# Variants of an antibody Fv against glycine cleavage system H protein

The target was glycine cleavage system H protein: MNVPAALRYTKDHEWIQLLDDGATALVGITDFAQSELGDIVFVELKPAGTALKEHEIFGTVEAVKTVADLFAPVAGEILEVNAGLDSAETVNQDPYGSGWMVKMKLADPASVANLLDAAAYRELIGG

The starting Fv, numbered sequentially along its heavy and light chains, was: VH: EVQLVESGGGLVQPGRSLRLSCTASGFTFSSSFMSWVRQAPGKGLEWVAEILNKKYGYHTEYAESVKGRFTISRDDSKSIVYLQMNSLRTEDTALYYCTRLGRLSVIRGTIEVAVMDVWGKGTTVTVSS VL: DIQMTQSPSSVSASVGDRVTITCRASQSNILLFNWYQQKPGKAPKLLIYAASYLASGVPSRFSGSGSGTDFTLTISSLQPEDFASYFCQQLGNYGATFGGGTKVEME

Structure prediction before any mutation:
């Protein structure tokens, strides 16, 4: 189970990557999450311009027999939605790369440090 | 009231065909996945076929034991699911249930799962010389 | 192809007994695991879904547990109406496999 060291994680199996500008981030679901959901068929995301609170739902991921909500790791605003997710299987194939879901402008970029690091997340999912 | 009513069963000789129907009522049929499950006399349950909804392109799947001989289909305007059974064999003798894969919530989360939550009473197919 | 090995095939029990039924999957890639009750002459009824969640109207004396390849249905205090056959099921992205069944008989 792949858990990149440079990312931060939520207990709901989202990842966040603070980008080089220190103010924006990419958000997606972990390798563990995509494996537990099965073959993802649809990804529905709130549009660019949407303001989100921490833990606010920003979309859904639908596999054939399972549907799950997506929760914002930290507060911010959606700047961009990944148009490549019309091919939803991308989330299964490359969850940390081309499978990113939204780019956010963060309300407080320092809050990312409060999320789980890779070691803590790996312990959460059993290793 | 959610109901599934199967019909079309009967006694047929090996090699012949039958078409089963399942008429649904009391729910939004077009949104549901549907399945057929059979039970040979005195035996357990065996999944036969499934058909997904329009969002999933009406995708179908079959048990290996019936693949190539059975065809599941649906008519959303009539709320009916069908099972066309060709080249019938004696081992196809069973009570055939229609079942809905309904969406149920996981209590602690916002996750929904599709499970066989409603079953009809079944229609009997006997394949005998 | 995932095979489900359910045991025991039958059990004789008295009202008030604790009854435990087990199911083992041949592979650990189970998407959903469910339990069904079937009374004589009746259609199966969903009892437990997603390993441990009770279907609507199912009494709290029924519980499910397990993960990976090993799953358990427990009836904490058997009642007269619990005389029935019980079936485990794995439900994949596509298709399903049922266990062979367990007949719970009144002693």
């Amino acid at each position: 189970m792949n858990v990149p060291a440079a990312l931060r994680y939520t207990k709901d199996h989202e990842w966040i990557q603070l980008l080089d500008d220190g103010a924006t981030a990419l958000v997606g679901i972990t390798d563990f999450a995509q494996s537990e959901l099965g073959d993802i068929v649809f990804v529905e995301l709130k549009p660019a311009g949407t303001a989100l609170k921490e833990h606010e739902i920003f979309g859904t991921v639908e596999a054939v027999k399972t549907v799950a909500d997506l929760f914002a790791p930290v507060a911010g605003e959606i700047l961009e939605v990944n148009a490549g997710l019309d091919s939803a299987e991308t989330v299964n194939q490359d969850p940390y790369g081309s499978g990113w879901m939204v780019k956010m402008k963060l309300a407080d970029p320092a809050s990312v440090a409060n999320l789980l690091d890779a070691a803590a997340y790996r312990e959460l999912i059993g290793g | 009231e959610v109901q599934l009513v199967e019909s079309g069963g009967g006694l047929v000789q090996p090699g012949r065909s039958l078409r089963l129907s399942c008429t649904a009522s009391g729910f939004t049929f077009s949104s549901s996945f549907m399945s057929w499950v059979r039970q040979a006399p005195g035996k357990g349950l065996e999944w036969v076929a499934e058909i997904l909804n329009k969002k999933y392109g009406y995708h179908t799947e079959y048990a290996e034991s019936v693949k190539g001989r059975f065809t599941i289909s649906r008519d959303d305007s009539k709320s009916i699911v069908y099972l066309q059974m060709n080249s019938l064999r004696t081992e196809d003798t069973a009570l055939y249930y229609c079942t809905r894969l309904g969406r149920l919530s996981v209590i602690r989360g916002t996750i929904e799962v599709a499970v066989m939550d409603v079953w009809g009473k079944g229609t009997t197919v006997t394949v005998s010389s | 192809d995932i095979q489900m090995t359910q045991s025991p095939s039958s059990v004789s029990a008295s009202v008030g007994d604790r009854v435990t039924i087990t199911c083992r999957a041949s592979q650990s890639n189970i998407l959903l695991f469910n339990w069904y009750q079937q009374k004589p002459g009746k259609a199966p009824k969903l009892l437990i879904y997603a390993a441990s969640y009770l279907a609507s109207g199912v009494p709290s004396r029924f519980s499910g547990s397990g993960s990976g390849t090993d799953f358990t249905l427990t009836i904490s205090s058997l009642q007269p109406e619990d005389f029935a056959s019980y079936f485990c099921q794995q439900l994949g992205n596509y298709g399903a496999t049922f266990g062979g069944g367990t007949k719970v008989e009144m002693e």

All structures and outcomes described here were predicted by a model, and none was measured.

Round 1. The edits were heavy p.Phe33Tyr in CDR-H1 and light p.Leu31Asn in CDR-L1. The phenylalanine had rested against target Val64 and Lys65, and the leucine against the same lysine. Computed binding stayed about level, so the starting design remained the baseline. The tyrosine kept the packing and hydrogen-bonded to the backbone of target Val64, while the asparagine found no lasting partner and heavy Tyr56 lost its bond to target Ala63. Gains and losses may have cancelled.

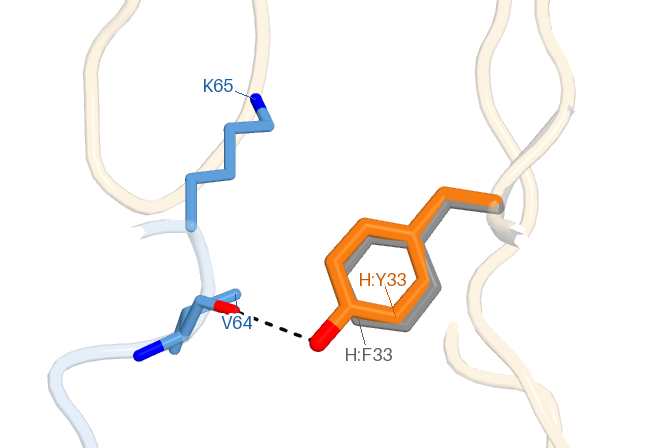
Heavy p.Phe33Tyr is shown with the old binder laid onto the new pose, the old side chain in gray, the new in orange, and target Val64 and Lys65 in blue. Here and below, any dashes link polar atoms that lie close in one sampled model; the text counts only contacts that most of the models share.

Round 2. In CDR-H3, heavy p.Leu101Trp replaced a leucine lying against target Lys65, and heavy p.Thr110Ile replaced a threonine touching target Asp69 and Phe71. The calculation favored neither design, and the baseline stood. The tryptophan still met target Lys65, but heavy Phe33, light Leu31 and light Gly92 lost hold of that residue. The isoleucine only grazed target Val67 and Ala68. The large ring may have displaced as much contact as it supplied.

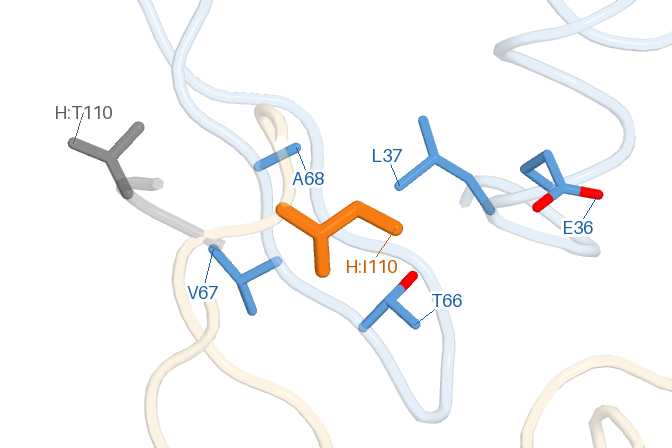
Heavy p.Thr110Ile is shown near target Thr66, Val67 and Ala68, with the old binder laid onto the new pose.

Round 3. Heavy p.Phe33Val removed the ring beside target Val64 and Lys65. With it came heavy p.Lys55Ile in CDR-H2, where the lysine had lain along target Phe42 and formed salt bridges with target Glu44 and Glu62. The variant came out behind in the prediction and was dropped. The isoleucine kept only the packing, the valine made no stable contact, and heavy Tyr56 slipped off target Phe42 and Val64. Losing a positive charge beside two glutamates was a plausible cause, although neither edit was tested alone.

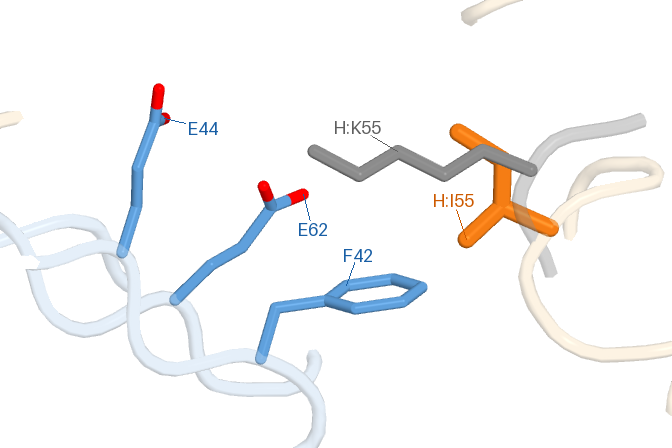
Heavy p.Lys55Ile is shown with target Phe42, Glu44 and Glu62.

Round 4. Heavy p.Tyr56Trp was paired with heavy p.Thr110Lys. The CDR-H2 tyrosine had packed against target Val41, Phe42, Glu62 and Val64, hydrogen-bonding to that glutamate and to the backbone of target Ala63. The threonine had touched target Asp69 and Phe71. The pair was predicted to be harmless, but brought no gain and was not kept. The tryptophan gave up the hydrogen bonds and extended its packing to target Ala63. The lysine met target Phe71 and bonded backbone to backbone with target Asp69. A broader aromatic face may have made up for the missing hydroxyl.

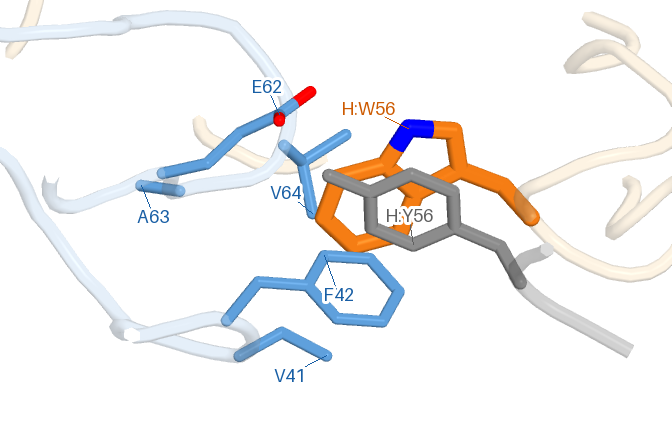
Heavy p.Tyr56Trp is shown among target Val41, Phe42, Glu62, Ala63 and Val64.

Round 5. Heavy p.Phe33Gly stripped away the side chain covering target Val64 and Lys65, while light p.Leu91Ile altered a CDR-L3 residue that only brushed that lysine. Computed binding hardly moved, leaving the baseline in place. The glycine held no contact, and the isoleucine settled against target Lys65 as heavy Leu101 and light Leu31 left it. The ring at heavy position 33 thus seemed dispensable, at least in this combination.

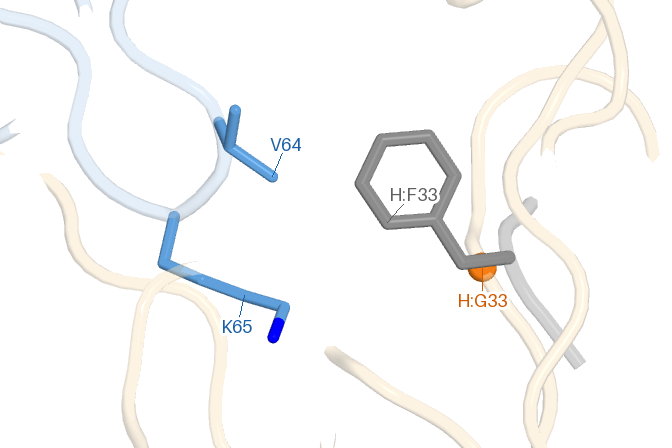
Heavy p.Phe33Gly is shown beside target Val64 and Lys65.

Round 6. Heavy p.Glu112Arg and heavy p.Val113Tyr changed adjacent CDR-H3 residues. The glutamate had made only a backbone hydrogen bond with target Val67, and the valine had skimmed target Lys65 and Thr66. This variant came out ahead in the prediction and became the baseline. The arginine preserved the backbone bond, packed against target Val67 and formed a salt bridge with target Asp69. The tyrosine leaned on target Thr66, and heavy Arg103 gained contact with target Val67. Exchanging a negative charge for a positive one probably suited this acidic strand, though the tyrosine could also have contributed.

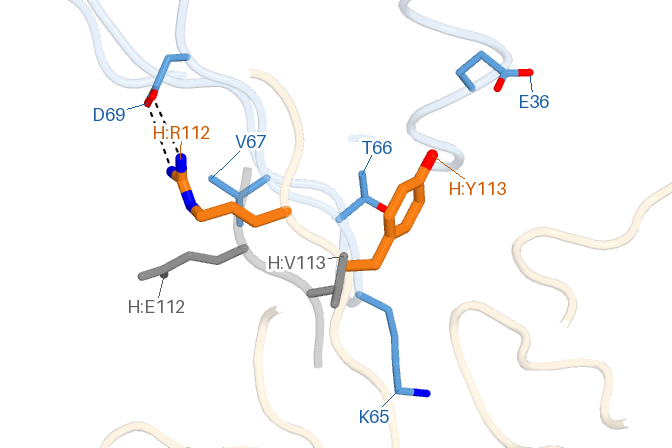
Heavy p.Glu112Arg and p.Val113Tyr are shown with target Lys65, Thr66, Val67 and Asp69.

Round 7. Heavy p.Lys55Arg exchanged the lysine serving target Phe42, Glu44 and Glu62, and heavy p.Leu101Trp again enlarged the residue against target Lys65. The result was about even with the baseline in the prediction, and neither edit was retained. The arginine reproduced the packing and salt bridges, suggesting that either long, basic side chain could serve. The tryptophan touched target Lys65, while heavy Phe33, light Leu91 and light Gly92 lost their contacts with it.

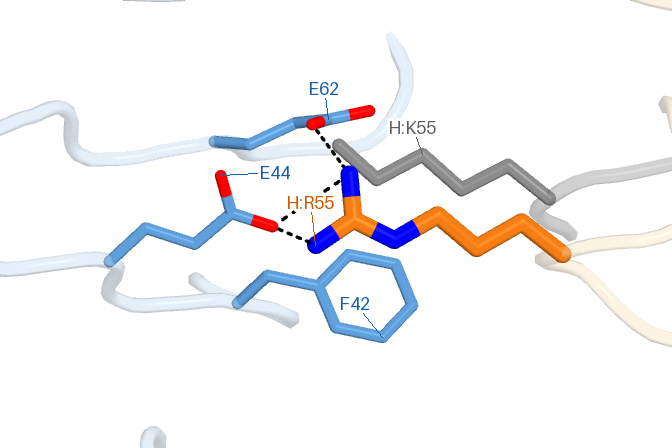
Heavy p.Lys55Arg is shown with target Phe42, Glu44 and Glu62.

Round 8. The edits were heavy p.Ile107Asp and heavy p.Thr110Ser, both in CDR-H3. The isoleucine had no persistent contact, while the threonine now bonded backbone to backbone with target Asp69 and touched target Phe71. Computed binding went up, and both edits entered the baseline. The serine did what the threonine had done, and the aspartate also stayed free of the target, so the contacts did not explain the gain. An effect on the loop's shape or solvation was possible.

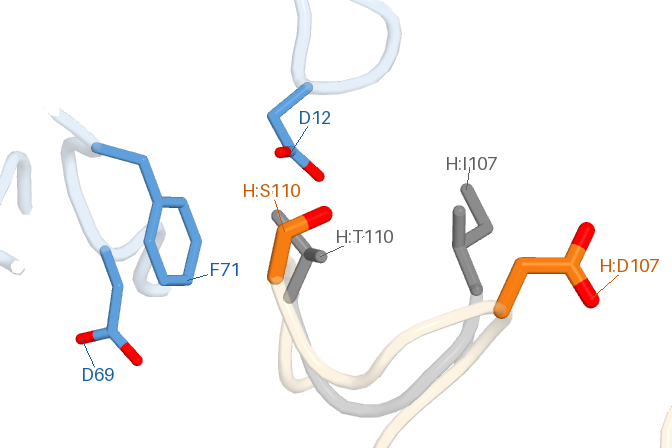
Heavy p.Thr110Ser and p.Ile107Asp are shown with target Asp12, Asp69 and Phe71.

Round 9. Heavy p.Leu101Trp was combined with heavy p.Tyr113Val, which restored the starting valine. The leucine had contacted target Lys65, and the tyrosine target Thr66. The calculation strongly favored the pair, which gave the new baseline. The tryptophan lay against target Lys65, and the valine made only glancing contact. Light Asn93 left target Val64 and gained packing and a hydrogen bond to the backbone of target Asp39. Heavy Lys55 lost its bridge to target Glu44, and light Gly92 its bond to target Lys65. Since tryptophan had brought no net gain in rounds 2 and 7, any benefit from it probably depended on the surrounding loop. The contacts did not account for so large a change.

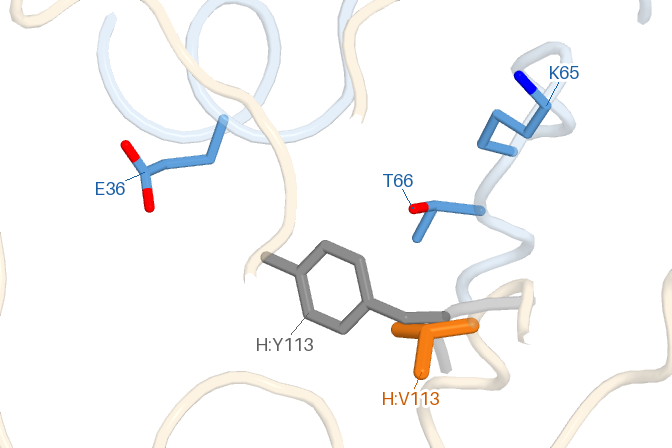
Heavy p.Tyr113Val is shown near target Glu36, Lys65 and Thr66.

Round 10. Heavy p.Phe33Thr replaced the ring touching target Val64, and heavy p.Arg112Leu replaced the arginine that engaged target Val67 and Asp69. Together they were predicted to be harmful and were discarded. The threonine had no settled contact, and the leucine retained only the backbone bond to target Val67. Because even glycine had been tolerated at heavy position 33, the lost salt bridge and packing of the arginine were the likelier cause.

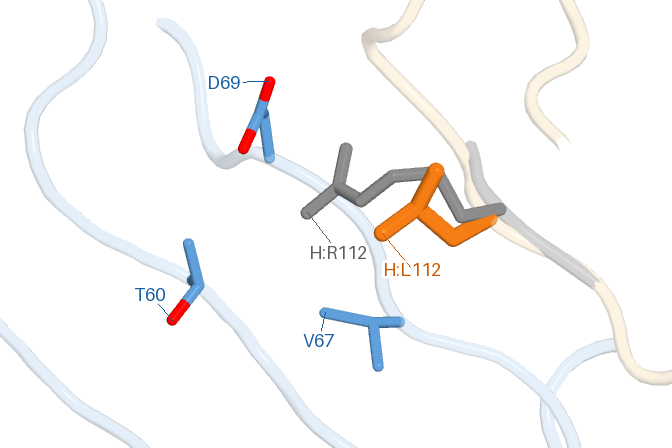
Heavy p.Arg112Leu is shown with target Thr60, Val67 and Asp69.

Round 11. Heavy p.Arg103Asn removed a CDR-H3 arginine that bridged to target Glu62 and touched target Val67. Heavy p.Ser110Arg replaced the serine beside target Asp69 and Phe71. Predicted binding was essentially unchanged, as was the baseline. The asparagine lost touch with the target, but the new arginine kept the serine's contacts and reached target Asp12, adding packing, a salt bridge and a hydrogen bond to its backbone. One charge pair may have compensated for the other.

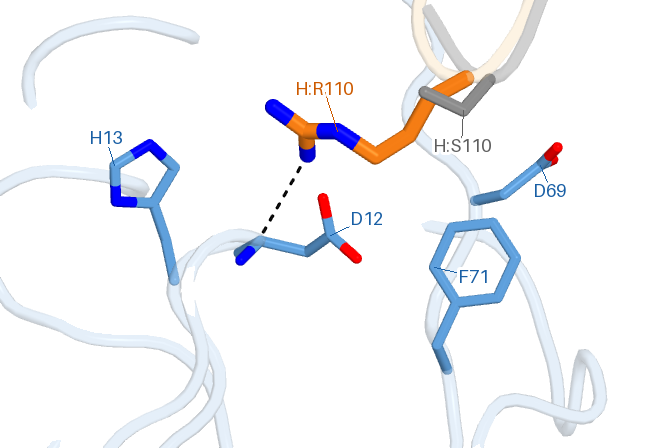
Heavy p.Ser110Arg is shown with target Asp12, His13, Asp69 and Phe71.

Round 12. Heavy p.Arg112Tyr changed the partner of target Val67 and Asp69. Light p.Asn93Asp changed a CDR-L3 residue that packed and hydrogen-bonded with target Asp39 and used its backbone to bond to target Lys65. Computed binding went down, so the baseline was kept. The tyrosine held only the backbone bond to target Val67. The aspartate kept most of the asparagine's contacts but lost the bond to the side chain of target Asp39, where two negative charges now sat close together. Both the missing salt bridge and this repulsion could have contributed.

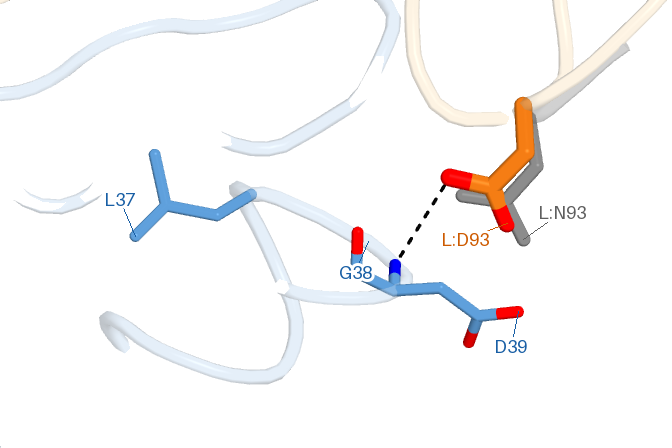
Light p.Asn93Asp is shown beside target Leu37, Gly38 and Asp39.

Round 13. Heavy p.Leu52Arg and heavy p.Tyr56Arg both fell in CDR-H2. The leucine had scarcely reached target Val64, whereas the tyrosine had engaged target Val41, Phe42, Glu62, Ala63 and Val64. The variant came out far behind in the prediction and was set aside. Heavy Arg52 packed against target Val64, but heavy Arg56 kept only target Val41 and Phe42. Heavy Phe33 also lost its packing, and heavy Lys55 its bridge to target Glu62. Arginine probably fitted this partly hydrophobic patch less well than an aromatic ring, and clustered positive charges may have disturbed the loop.

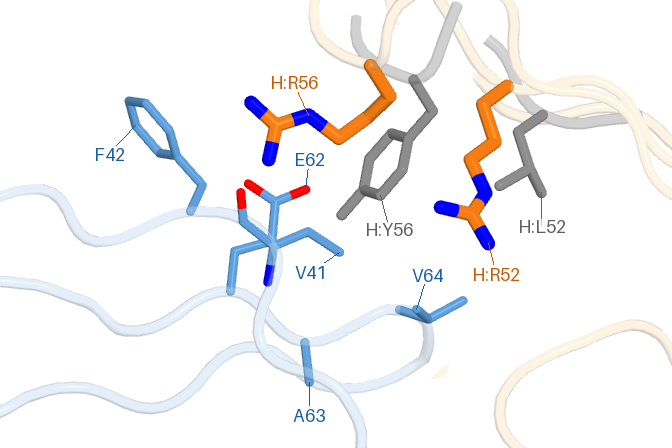
Heavy p.Tyr56Arg and p.Leu52Arg are shown with target Val41, Phe42, Glu62, Ala63 and Val64.

Round 14. The edits were heavy p.Glu50Val and heavy p.Lys55Leu, again in CDR-H2. The glutamate had formed a salt bridge with target Lys65, while the lysine had bridged to target Glu62 and rested on target Phe42. The calculation strongly disfavored this pair, and the baseline held. The valine found no steady partner, and the leucine kept only the packing. The likely cost was leaving target charges at the interface without these counter-charges, though the share of each edit was unresolved.

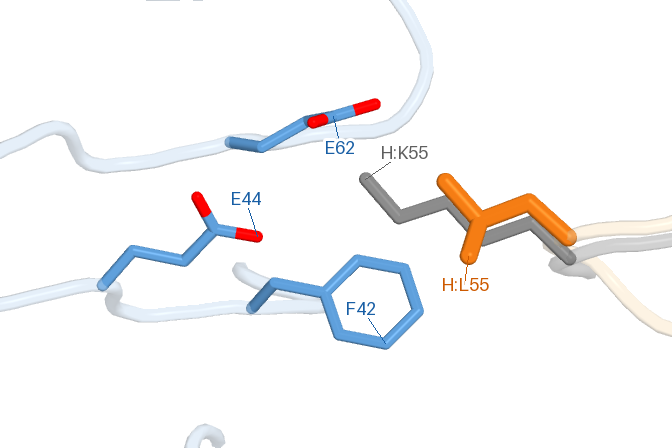
Heavy p.Lys55Leu is shown with target Phe42, Glu44 and Glu62.

Round 15. Heavy p.Trp101Glu replaced the ring against target Lys65, and heavy p.Arg112Asn shortened the side chain spanning target Val67 and Asp69. Computed binding fell, and the edits were not carried forward. The glutamate formed a salt bridge with target Lys65, but the asparagine kept only the backbone bond, and heavy Arg103 let go of target Glu62 and Val67. The new charge pair apparently could not repay the packing and salt bridges lost along CDR-H3.

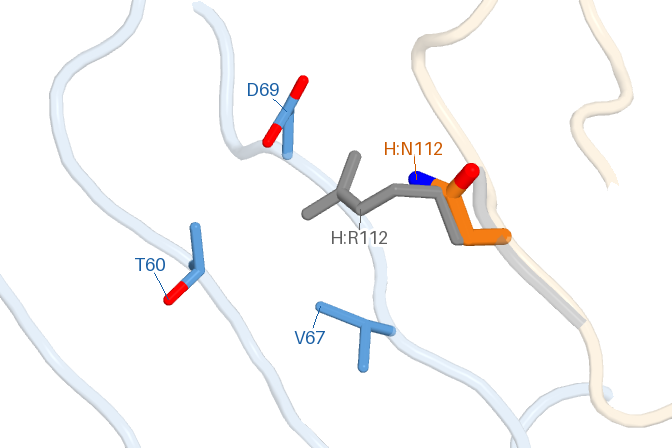
Heavy p.Arg112Asn is shown with target Thr60, Val67 and Asp69.

The best design overall was the baseline from round 9, which came out far ahead of the start in the prediction and had a confidently modelled interface. It carried heavy p.Leu101Trp, p.Ile107Asp, p.Thr110Ser and p.Glu112Arg, with the light chain unchanged.

Its sequence was: VH: EVQLVESGGGLVQPGRSLRLSCTASGFTFSSSFMSWVRQAPGKGLEWVAEILNKKYGYHTEYAESVKGRFTISRDDSKSIVYLQMNSLRTEDTALYYCTRWGRLSVDRGSIRVAVMDVWGKGTTVTVSS VL: DIQMTQSPSSVSASVGDRVTITCRASQSNILLFNWYQQKPGKAPKLLIYAASYLASGVPSRFSGSGSGTDFTLTISSLQPEDFASYFCQQLGNYGATFGGGTKVEME

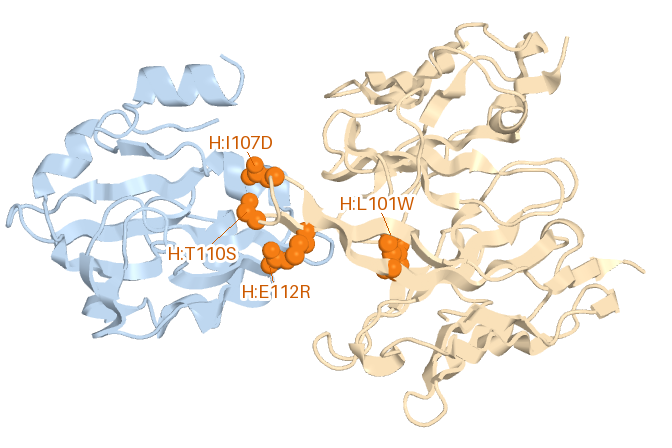
The final complex is shown with the target in pale blue, the binder in pale orange, and the side chains that differ from the start as orange spheres.

The predictions favored a binder that matched the target's charges position by position. This meant glutamate at heavy 50 for target Lys65, lysine or arginine at heavy 55 for target Glu62, and arginine at heavy 112 for target Asp69. They also favored an aromatic ring at heavy 56 over target Val41, Phe42 and Val64, and a neutral asparagine at light 93 beside target Asp39. Heavy positions 110, 112 and 114 fastened CDR-H3 to the backbone of target Asp69, Val67 and Lys65. In that loop, heavy Asp107 with Ser110, and heavy Trp101 with Val113, were favored as pairs. Heavy positions 33 and 110 appeared to accept varied side chains.

The calculation disfavored variants with uncharged residues at heavy 50, 55 or 112, an acid at light 93, or arginines at heavy 52 and 56 together. Because every round combined two edits, each preference at a single position remained an inference.